# Fitting a minibinder to a bacteriocin surface

How can a small protein grip a surface that mixes aromatic rings, charged side chains and exposed backbone? A bacteriocin from Lactobacillales poses this problem: its rings offer area to bury, while its polar groups need partners to replace any water they lose.

Target sequence: MTSIVSAEVAYPAPYPIIDEWNYGVNDNYGYSDYYVKSPNNIGSKSSITNLWGTVKSSDSQKYGWAMSSSTKSWNDVRLNAHWNYFKF

Starting binder: DEEEERLQRRLKRLVLALLRREARKRGVSVQELADVVERRAVEEEAAARGMPPVANVAYSNGTPDYSDPEYRRRNLRMKRRMFRILERRAARDQ

Predicted complex (target, then binder):
Amino acid sequence: MTSIVSAEVAYPAPYPIIDEWNYGVNDNYGYSDYYVKSPNNIGSKSSITNLWGTVKSSDSQKYGWAMSSSTKSWNDVRLNAHWNYFKF
Amino acid sequence: DEEEERLQRRLKRLVLALLRREARKRGVSVQELADVVERRAVEEEAAARGMPPVANVAYSNGTPDYSDPEYRRRNLRMKRRMFRILERRAARDQ
Repeated sequence: MTSIVSAEVAYPAPYPIIDEWNYGVNDNYGYSDYYVKSPNNIGSKSSITNLWGTVKSSDSQKYGWAMSSSTKSWNDVRLNAHWNYFKF
Repeated sequence: DEEEERLQRRLKRLVLALLRREARKRGVSVQELADVVERRAVEEEAAARGMPPVANVAYSNGTPDYSDPEYRRRNLRMKRRMFRILERRAARDQ
């Protein structure tokens, strides 16, 4: 059975960007879903890395949610969730 | 750079080995100890730069990208700090 990660919701980008970041990490799984709702020339990026900074999953979308997720191997030790935006 | 890549791999192995050994001695998971050690490393880095520490070490407002030399340098610096912190803890908690 896949464990349910605790979902976190944040709105981390500075004004005037209107965004939403949904993310969660536990012992065996992590996800990072990021969406810039406004303005319409700012895209969304998300990623999952391990303790060492290795990218396990990434996504980039001009429009819509950037969604990343990964399972954790023992030598990943921990997963981290990331968000970013970019102008296009 | 192949030399930097070898250093990154060596340091990862050393940090991982110390994390596993120290976590076992303390009766905690490797992830639990890694979280504590990384939080301390972030605090030390912030103090060294004269900046407030970041409250949430599980996030980044950036794009992780190993083709970026600055990203690689930050990662190496953090691995070195973690190694030093683990070494000090191993020596003191005997």

All structures and outcomes here are computed predictions, untested by experiment. Each variant is compared with the parent, the best design so far, and its substitutions carry forward only if it improves on that parent. Target residues are labelled as such; all others belong to the binder.

## 1. S60A

S60, in the binder's strand, packs against and hydrogen-bonds to target H82, while its backbone pairs with target W83. From what the model says, S60A likely diminishes binding. No reliable bound arrangement emerges. Alanine lacks serine's hydroxyl, which suggests that this small polar group helps position the strand.

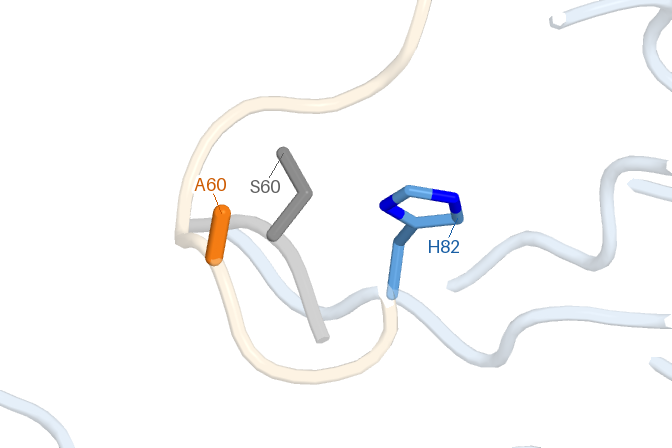
S60A beside target H82, with the old side chain gray, the new one orange and the target's residues blue. Throughout, dashed lines are the polar contacts of just the one model drawn; the text follows the consensus of the predictions, so the two can differ.

## 2. N56F and K79L

Loop residue N56 grazes target Y23. K79, in helix 3, lies against target W52 and hydrogen-bonds to its backbone. When binding is computed for N56F with K79L, the pair hurts it badly. The binder cannot be placed with confidence, and neither substitution can be blamed alone.

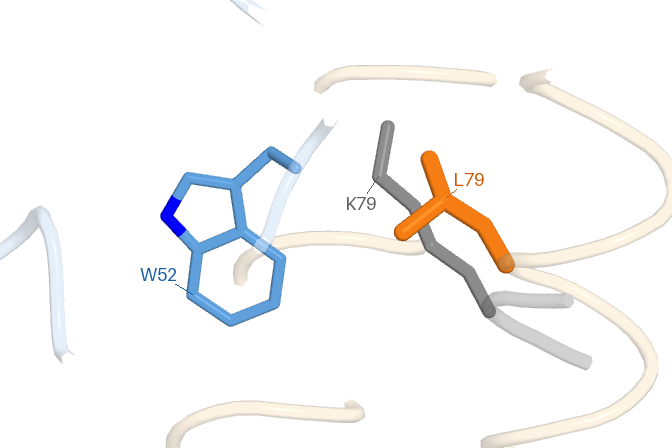
K79L beside target W52.

## 3. K12W

K12, in helix 1, also rests on target W52. The K12W variant is one to drop: it is predicted to bind far worse. It has no dependable docking geometry. Aromatic rings can pack well together, but a second bulky indole may not fit here.

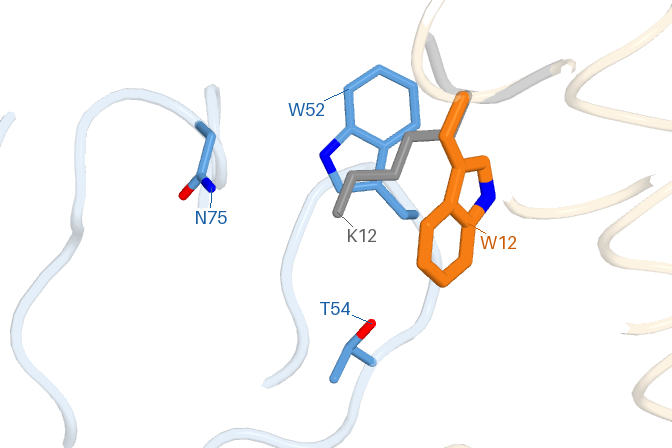
K12W laid onto the parent's pose, with target W52, T54 and N75.

## 4. K12E

K12E reverses the charge of that same lysine against target W52. What it does, basically, is boost predicted binding, and this variant becomes the parent.

Glutamate still packs against the ring, although V30 loses its packing with target V77 and K79 its hydrogen bond to target W52. These contacts do not explain the gain; a slender side chain with a more favorable charge is one possibility.

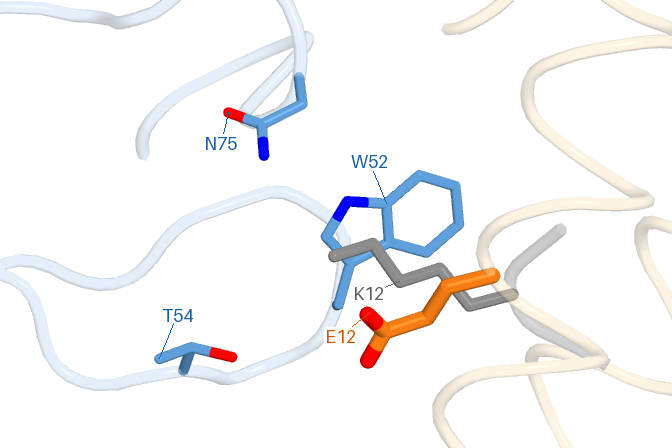
K12E with target W52, T54 and N75.

## 5. L16E and V30E

L16, in helix 1, nestles against target W52 and W74, while V30, in helix 2, skims target V77. Status of L16E with V30E: predicted affinity greatly diminished versus the parent. No convincing complex forms in the model. Burying a carboxylate between tryptophans could be costly, though the two effects are not separated.

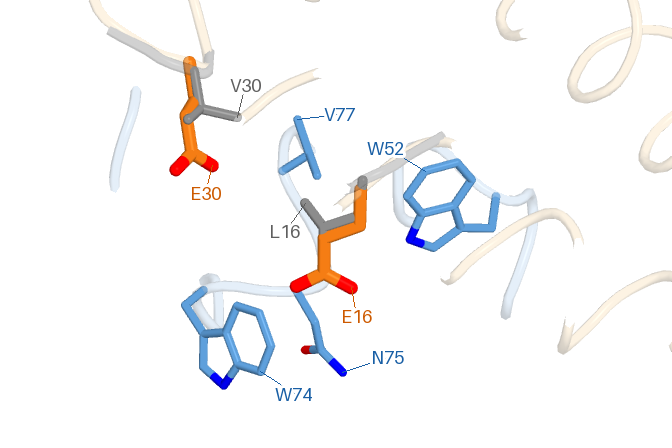
L16E and V30E laid onto the parent's pose, with target W52, W74, N75 and V77.

## 6. S60N and T63R

S60 pairs with the backbone of target A81 and W83 and hydrogen-bonds to target H82; loop residue T63 bonds to target N84. According to the model, S60N with T63R likely weakens binding sharply.

Those bonds vanish: N60 only packs against target H82, and R63 brushes target K45 and N84. A58 and Y59 lose contacts too, suggesting that the pair unseats the strand.

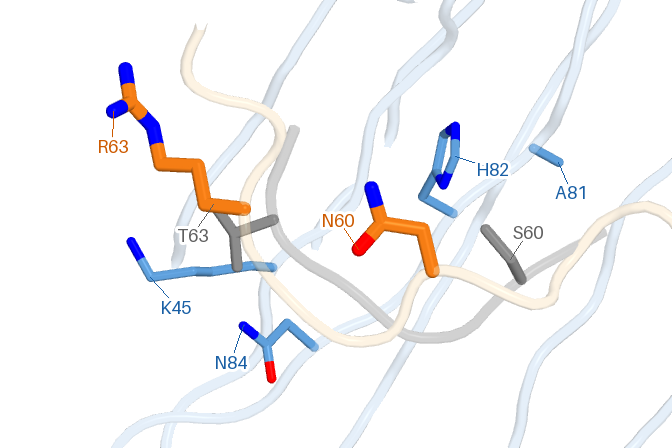
S60N and T63R with target K45, A81, H82 and N84.

## 7. A58R

A58, in the loop just before the strand, makes a backbone hydrogen bond with target A81. Evaluated in the model, A58R helps binding greatly, and it joins K12E in the parent.

Arginine keeps that bond, lies along target R78 and hydrogen-bonds to the backbone of target L79. Elsewhere, Q31 gains a bond to the backbone of target V77, and N61 one to target N84. The added contacts apparently outweigh the repulsion between two nearby arginines.

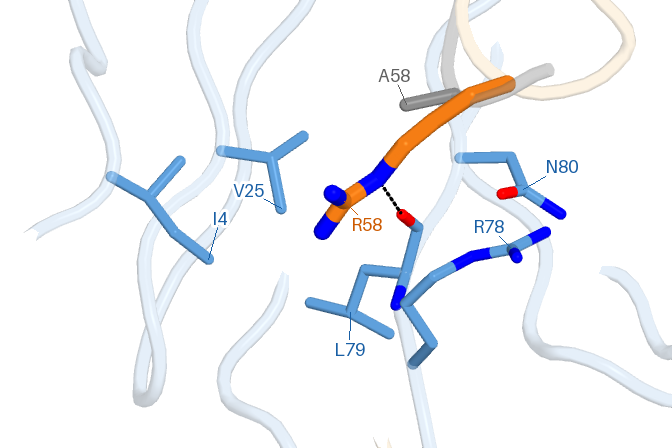
A58R with target I4, V25, R78, L79 and N80.

## 8. Y59W

Strand residue Y59 covers a hydrophobic patch formed by target W21, Y23, V25 and A81. The Y59W variant is set aside, as it is expected to bind worse. Tryptophan makes no consistent target contact, perhaps because its larger ring system cannot settle where tyrosine does.

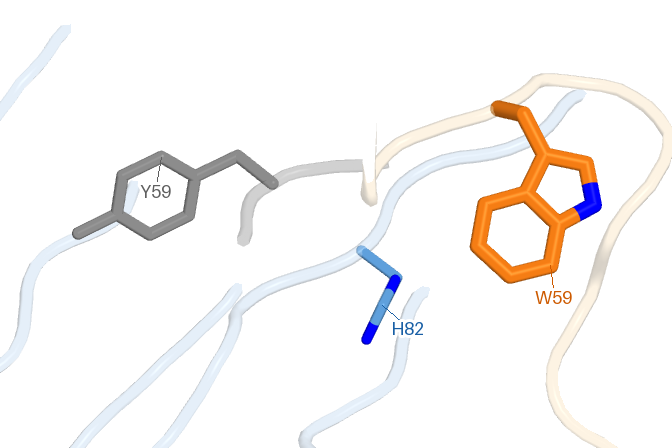
Y59W with target H82, the parent binder laid onto the new pose.

## 9. Y59K

Y59K replaces the ring on that patch with a flexible, charged chain. Its basic effect is to reduce predicted binding severely.

Lysine reaches target W21 and Y23 but not target V25 or A81. R20 gains packing with target W74, while Q31 and T63 lose contacts. The patch probably needs broader nonpolar cover than lysine supplies.

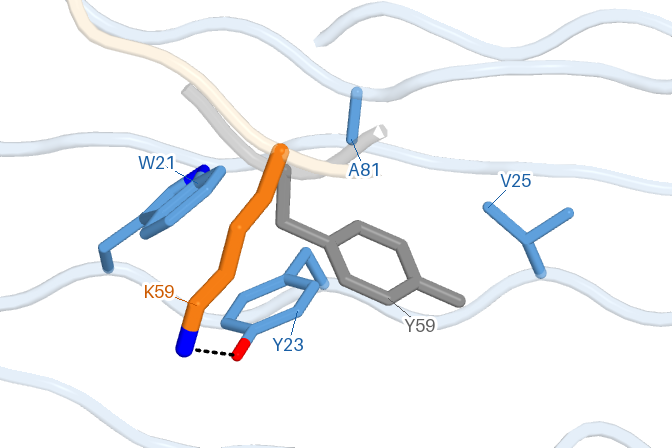
Y59K with target W21, Y23, V25 and A81.

## 10. S60Y

S60Y enlarges the serine that bonds to target H82 and pairs with target A81 and W83. Its status: modelled affinity diminished versus the parent.

Tyrosine keeps the backbone pairing and packs against target N80 and H82, but the hydrogen bond to that histidine goes, as do the bonds recently gained by Q31 and N61. Together with the alanine and asparagine variants, this points to a need for serine's short-reaching hydroxyl.

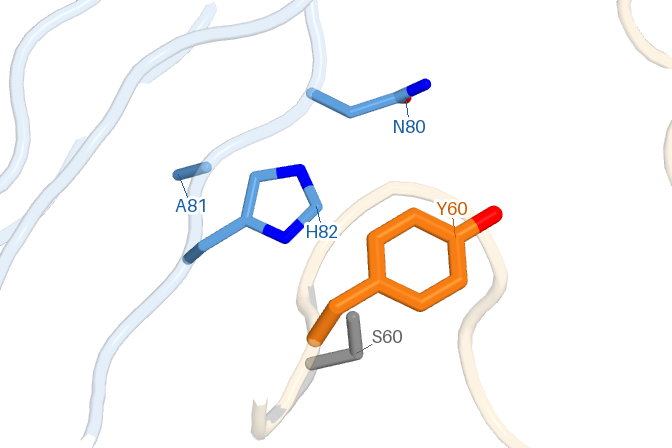
S60Y with target N80, A81 and H82.

## 11. E12A and K79A

E12 and K79 both lean on target W52. The model indicates that trimming both to alanine likely diminishes binding by a wide margin. The binder's placement becomes uncertain. Long polar side chains also offer hydrocarbon surface, so the pair may leave the indole uncovered, though each one's share is unknown.

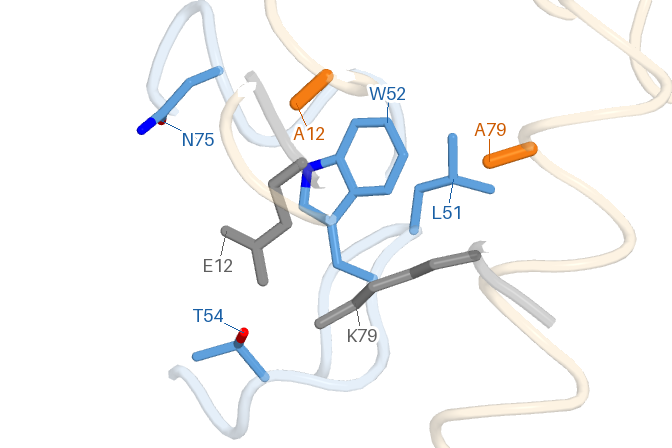
E12A and K79A with target L51, W52, T54 and N75.

## 12. A34I and T63P

A34, in helix 2, scarcely reaches target L51 and V77; T63 packs against target K45 and bonds to target N84. Binding is computed for A34I with T63P, which neither helps nor hurts, so the parent stays.

I34 now packs against both nonpolar residues, and backbone hydrogen bonds appear at S60 and G62. However, P63 loses threonine's bond, and P64 leaves target T49 and H82. Gains and losses may cancel.

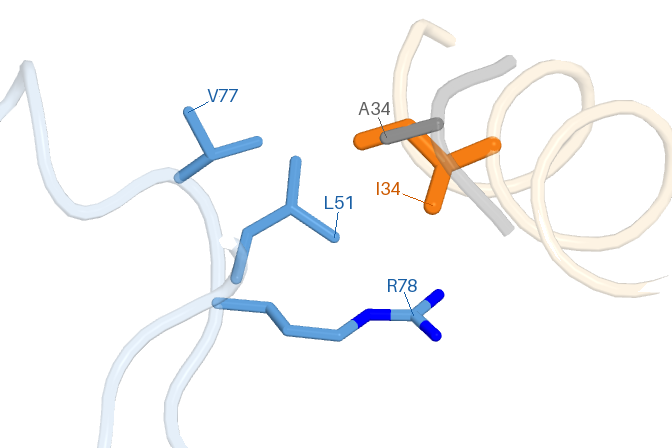
A34I with target L51, V77 and R78.

## 13. R20D

R20, in helix 1, makes only glancing contact with target W74. The R20D variant brings no real predicted gain or loss and is not kept. Aspartate has no lasting target contact, so this position is probably too peripheral for its charge to matter much.

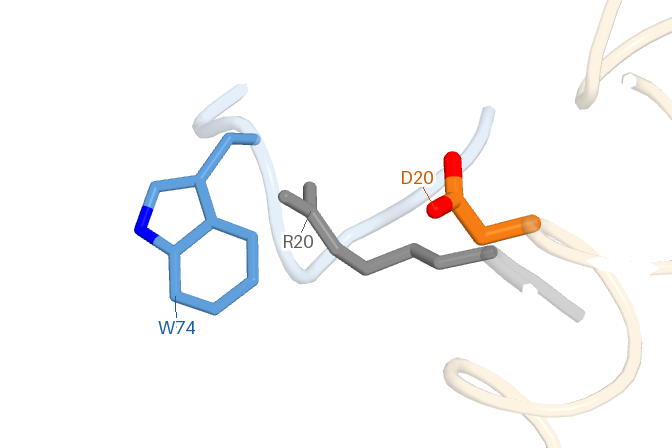
R20D beside target W74.

## 14. L16F and Y59F

L16 touches target W52, W74 and N75, and Y59 covers target W21, Y23, V25 and A81. What L16F and Y59F do together is strengthen predicted binding, and both enter the parent.

F16 keeps leucine's contacts and adds target V77, while F59 covers the same patch without a hydroxyl. Fuller nonpolar packing is a plausible cause, but neither substitution can take the credit alone.

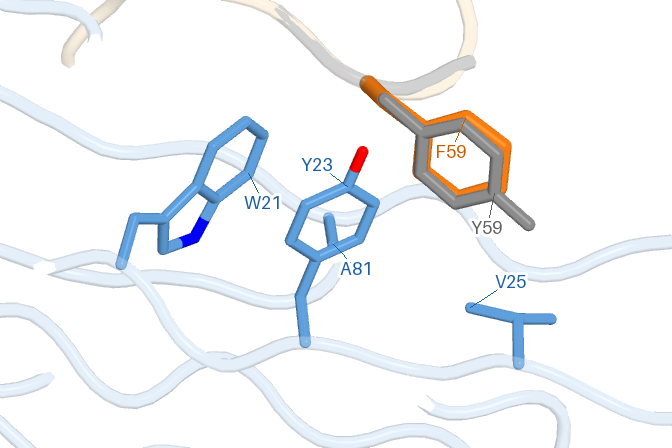
Y59F with target W21, Y23, V25 and A81.

## 15. K79R

K79 rests against target W52. Status of K79R: predicted affinity about level with the parent, which keeps its lysine. Arginine preserves the packing and bonds to the backbone of target L51, while V30, R58 and Y66 gain contacts. Either long cationic chain seems adequate; extra contacts need not bring an advantage.

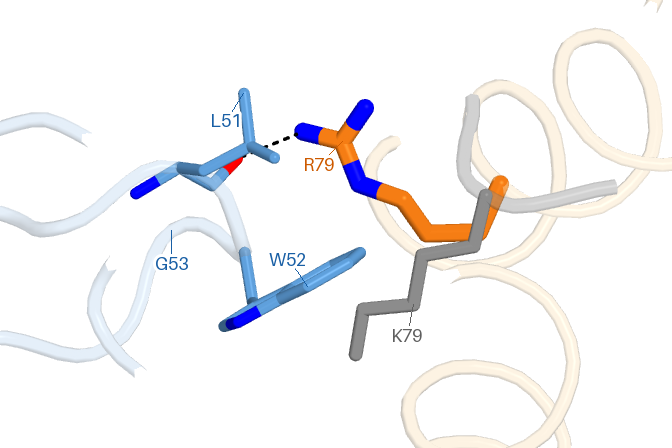
K79R with target L51, W52 and G53.

## 16. R58I

R58 lies along target R78 and bonds to the backbone of target L79 and A81. From what the model says, R58I likely weakens binding.

Isoleucine packs against target V25 and R78, keeps the backbone pairing and removes the charge repulsion. It loses the bond to target L79, however, which may be an important part of arginine's contribution.

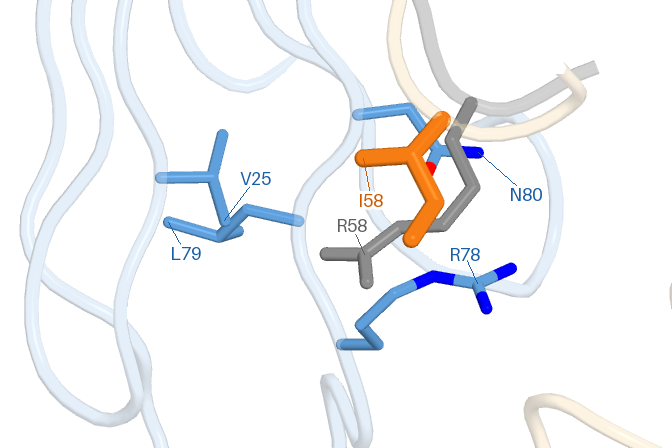
R58I with target V25, R78, L79 and N80.

## 17. G62H

G62, in the loop after the strand, pairs with the backbone of target W83. Evaluated computationally, G62H hurts binding.

Histidine keeps the pairing and packs against target H82, and P64 gains contact with target S47 and V55. Yet N61 loses its hydrogen bonds to target W83 and N84, suggesting that a side chain here distorts the loop.

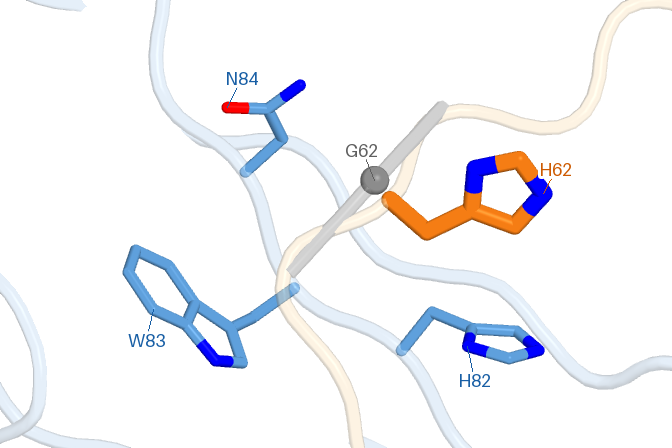
G62H with target H82, W83 and N84.

## 18. G62N

G62N puts a smaller polar side chain on the same glycine opposite target W83. This variant is dropped, with weaker binding predicted. Asparagine likewise keeps the pairing and meets target H82, and N61 loses the same bonds. The repetition suggests that glycine's backbone freedom helps its neighbor reach the target.

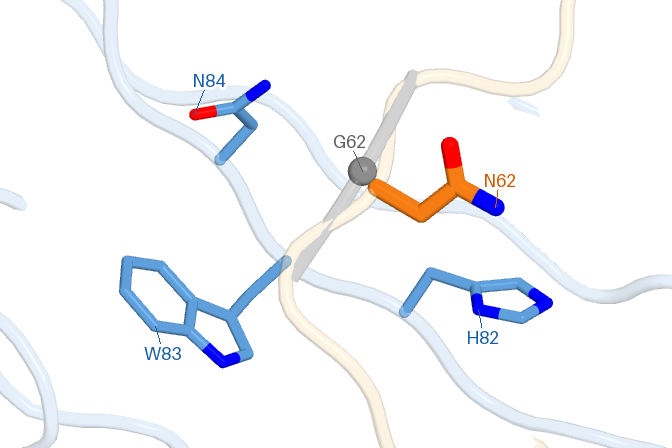
G62N with target H82, W83 and N84.

## 19. N75L

The binder's N75, in helix 3, lightly brushes target W52 and G53. What N75L does, basically, is leave predicted binding as it was, so it is not adopted. Leucine packs against target G53, a contact probably too modest to matter.

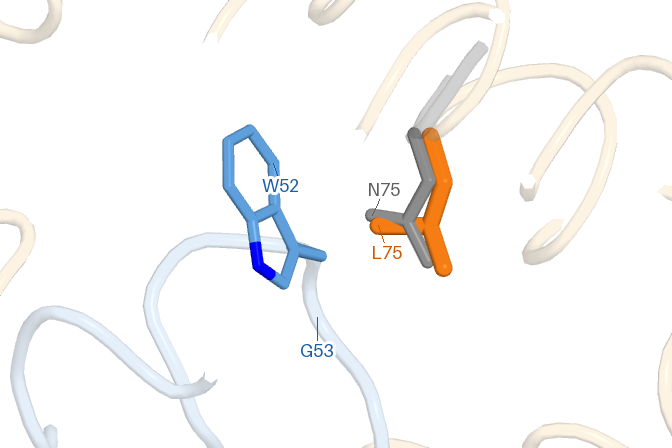
Binder substitution N75L with target W52 and G53.

## What this target wants from a binder

The best design is variant 14, carrying K12E, L16F, A58R and Y59F. It is predicted to bind far better than the starting design, with a confidently modelled interface.

Final binder: DEEEERLQRRLERLVFALLRREARKRGVSVQELADVVERRAVEEEAAARGMPPVANVRFSNGTPDYSDPEYRRRNLRMKRRMFRILERRAARDQ

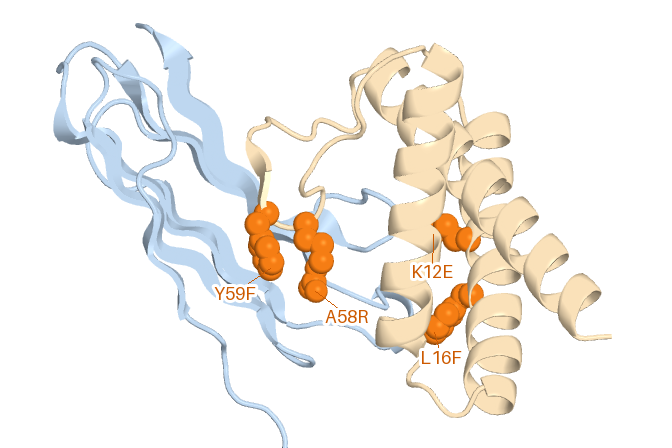
The final complex, with the target pale blue, the binder pale orange and side chains that differ from the start as orange spheres.

The predictions favor a segment at positions 58 to 62 that pairs with the backbone of target A81 and W83. Arginine suits position 58, where it reaches the backbone of target L79. Position 59 prefers a single aromatic ring over target W21, Y23, V25 and A81. Serine at 60 bonds to target H82, and glycine at 62 appears to preserve the hydrogen bonds of N61.

They also favor surrounding target W52 with E12, V15, F16, M82 and lysine or arginine at 79, although the benefit of F16 is seen only alongside F59. D35 and E38 form salt bridges with target R78, but no variant tests their importance.

The predictions argue against tryptophan at 12 or 59, lysine at 59, isoleucine in place of R58, and replacing S60 or G62. Paired substitutions also caution against acidic residues at 16 and 30, or shortening both 12 and 79. Changes at peripheral positions 20 and 75 make little difference, and new packing is generally a poor trade when it costs the hydrogen bonds around the strand.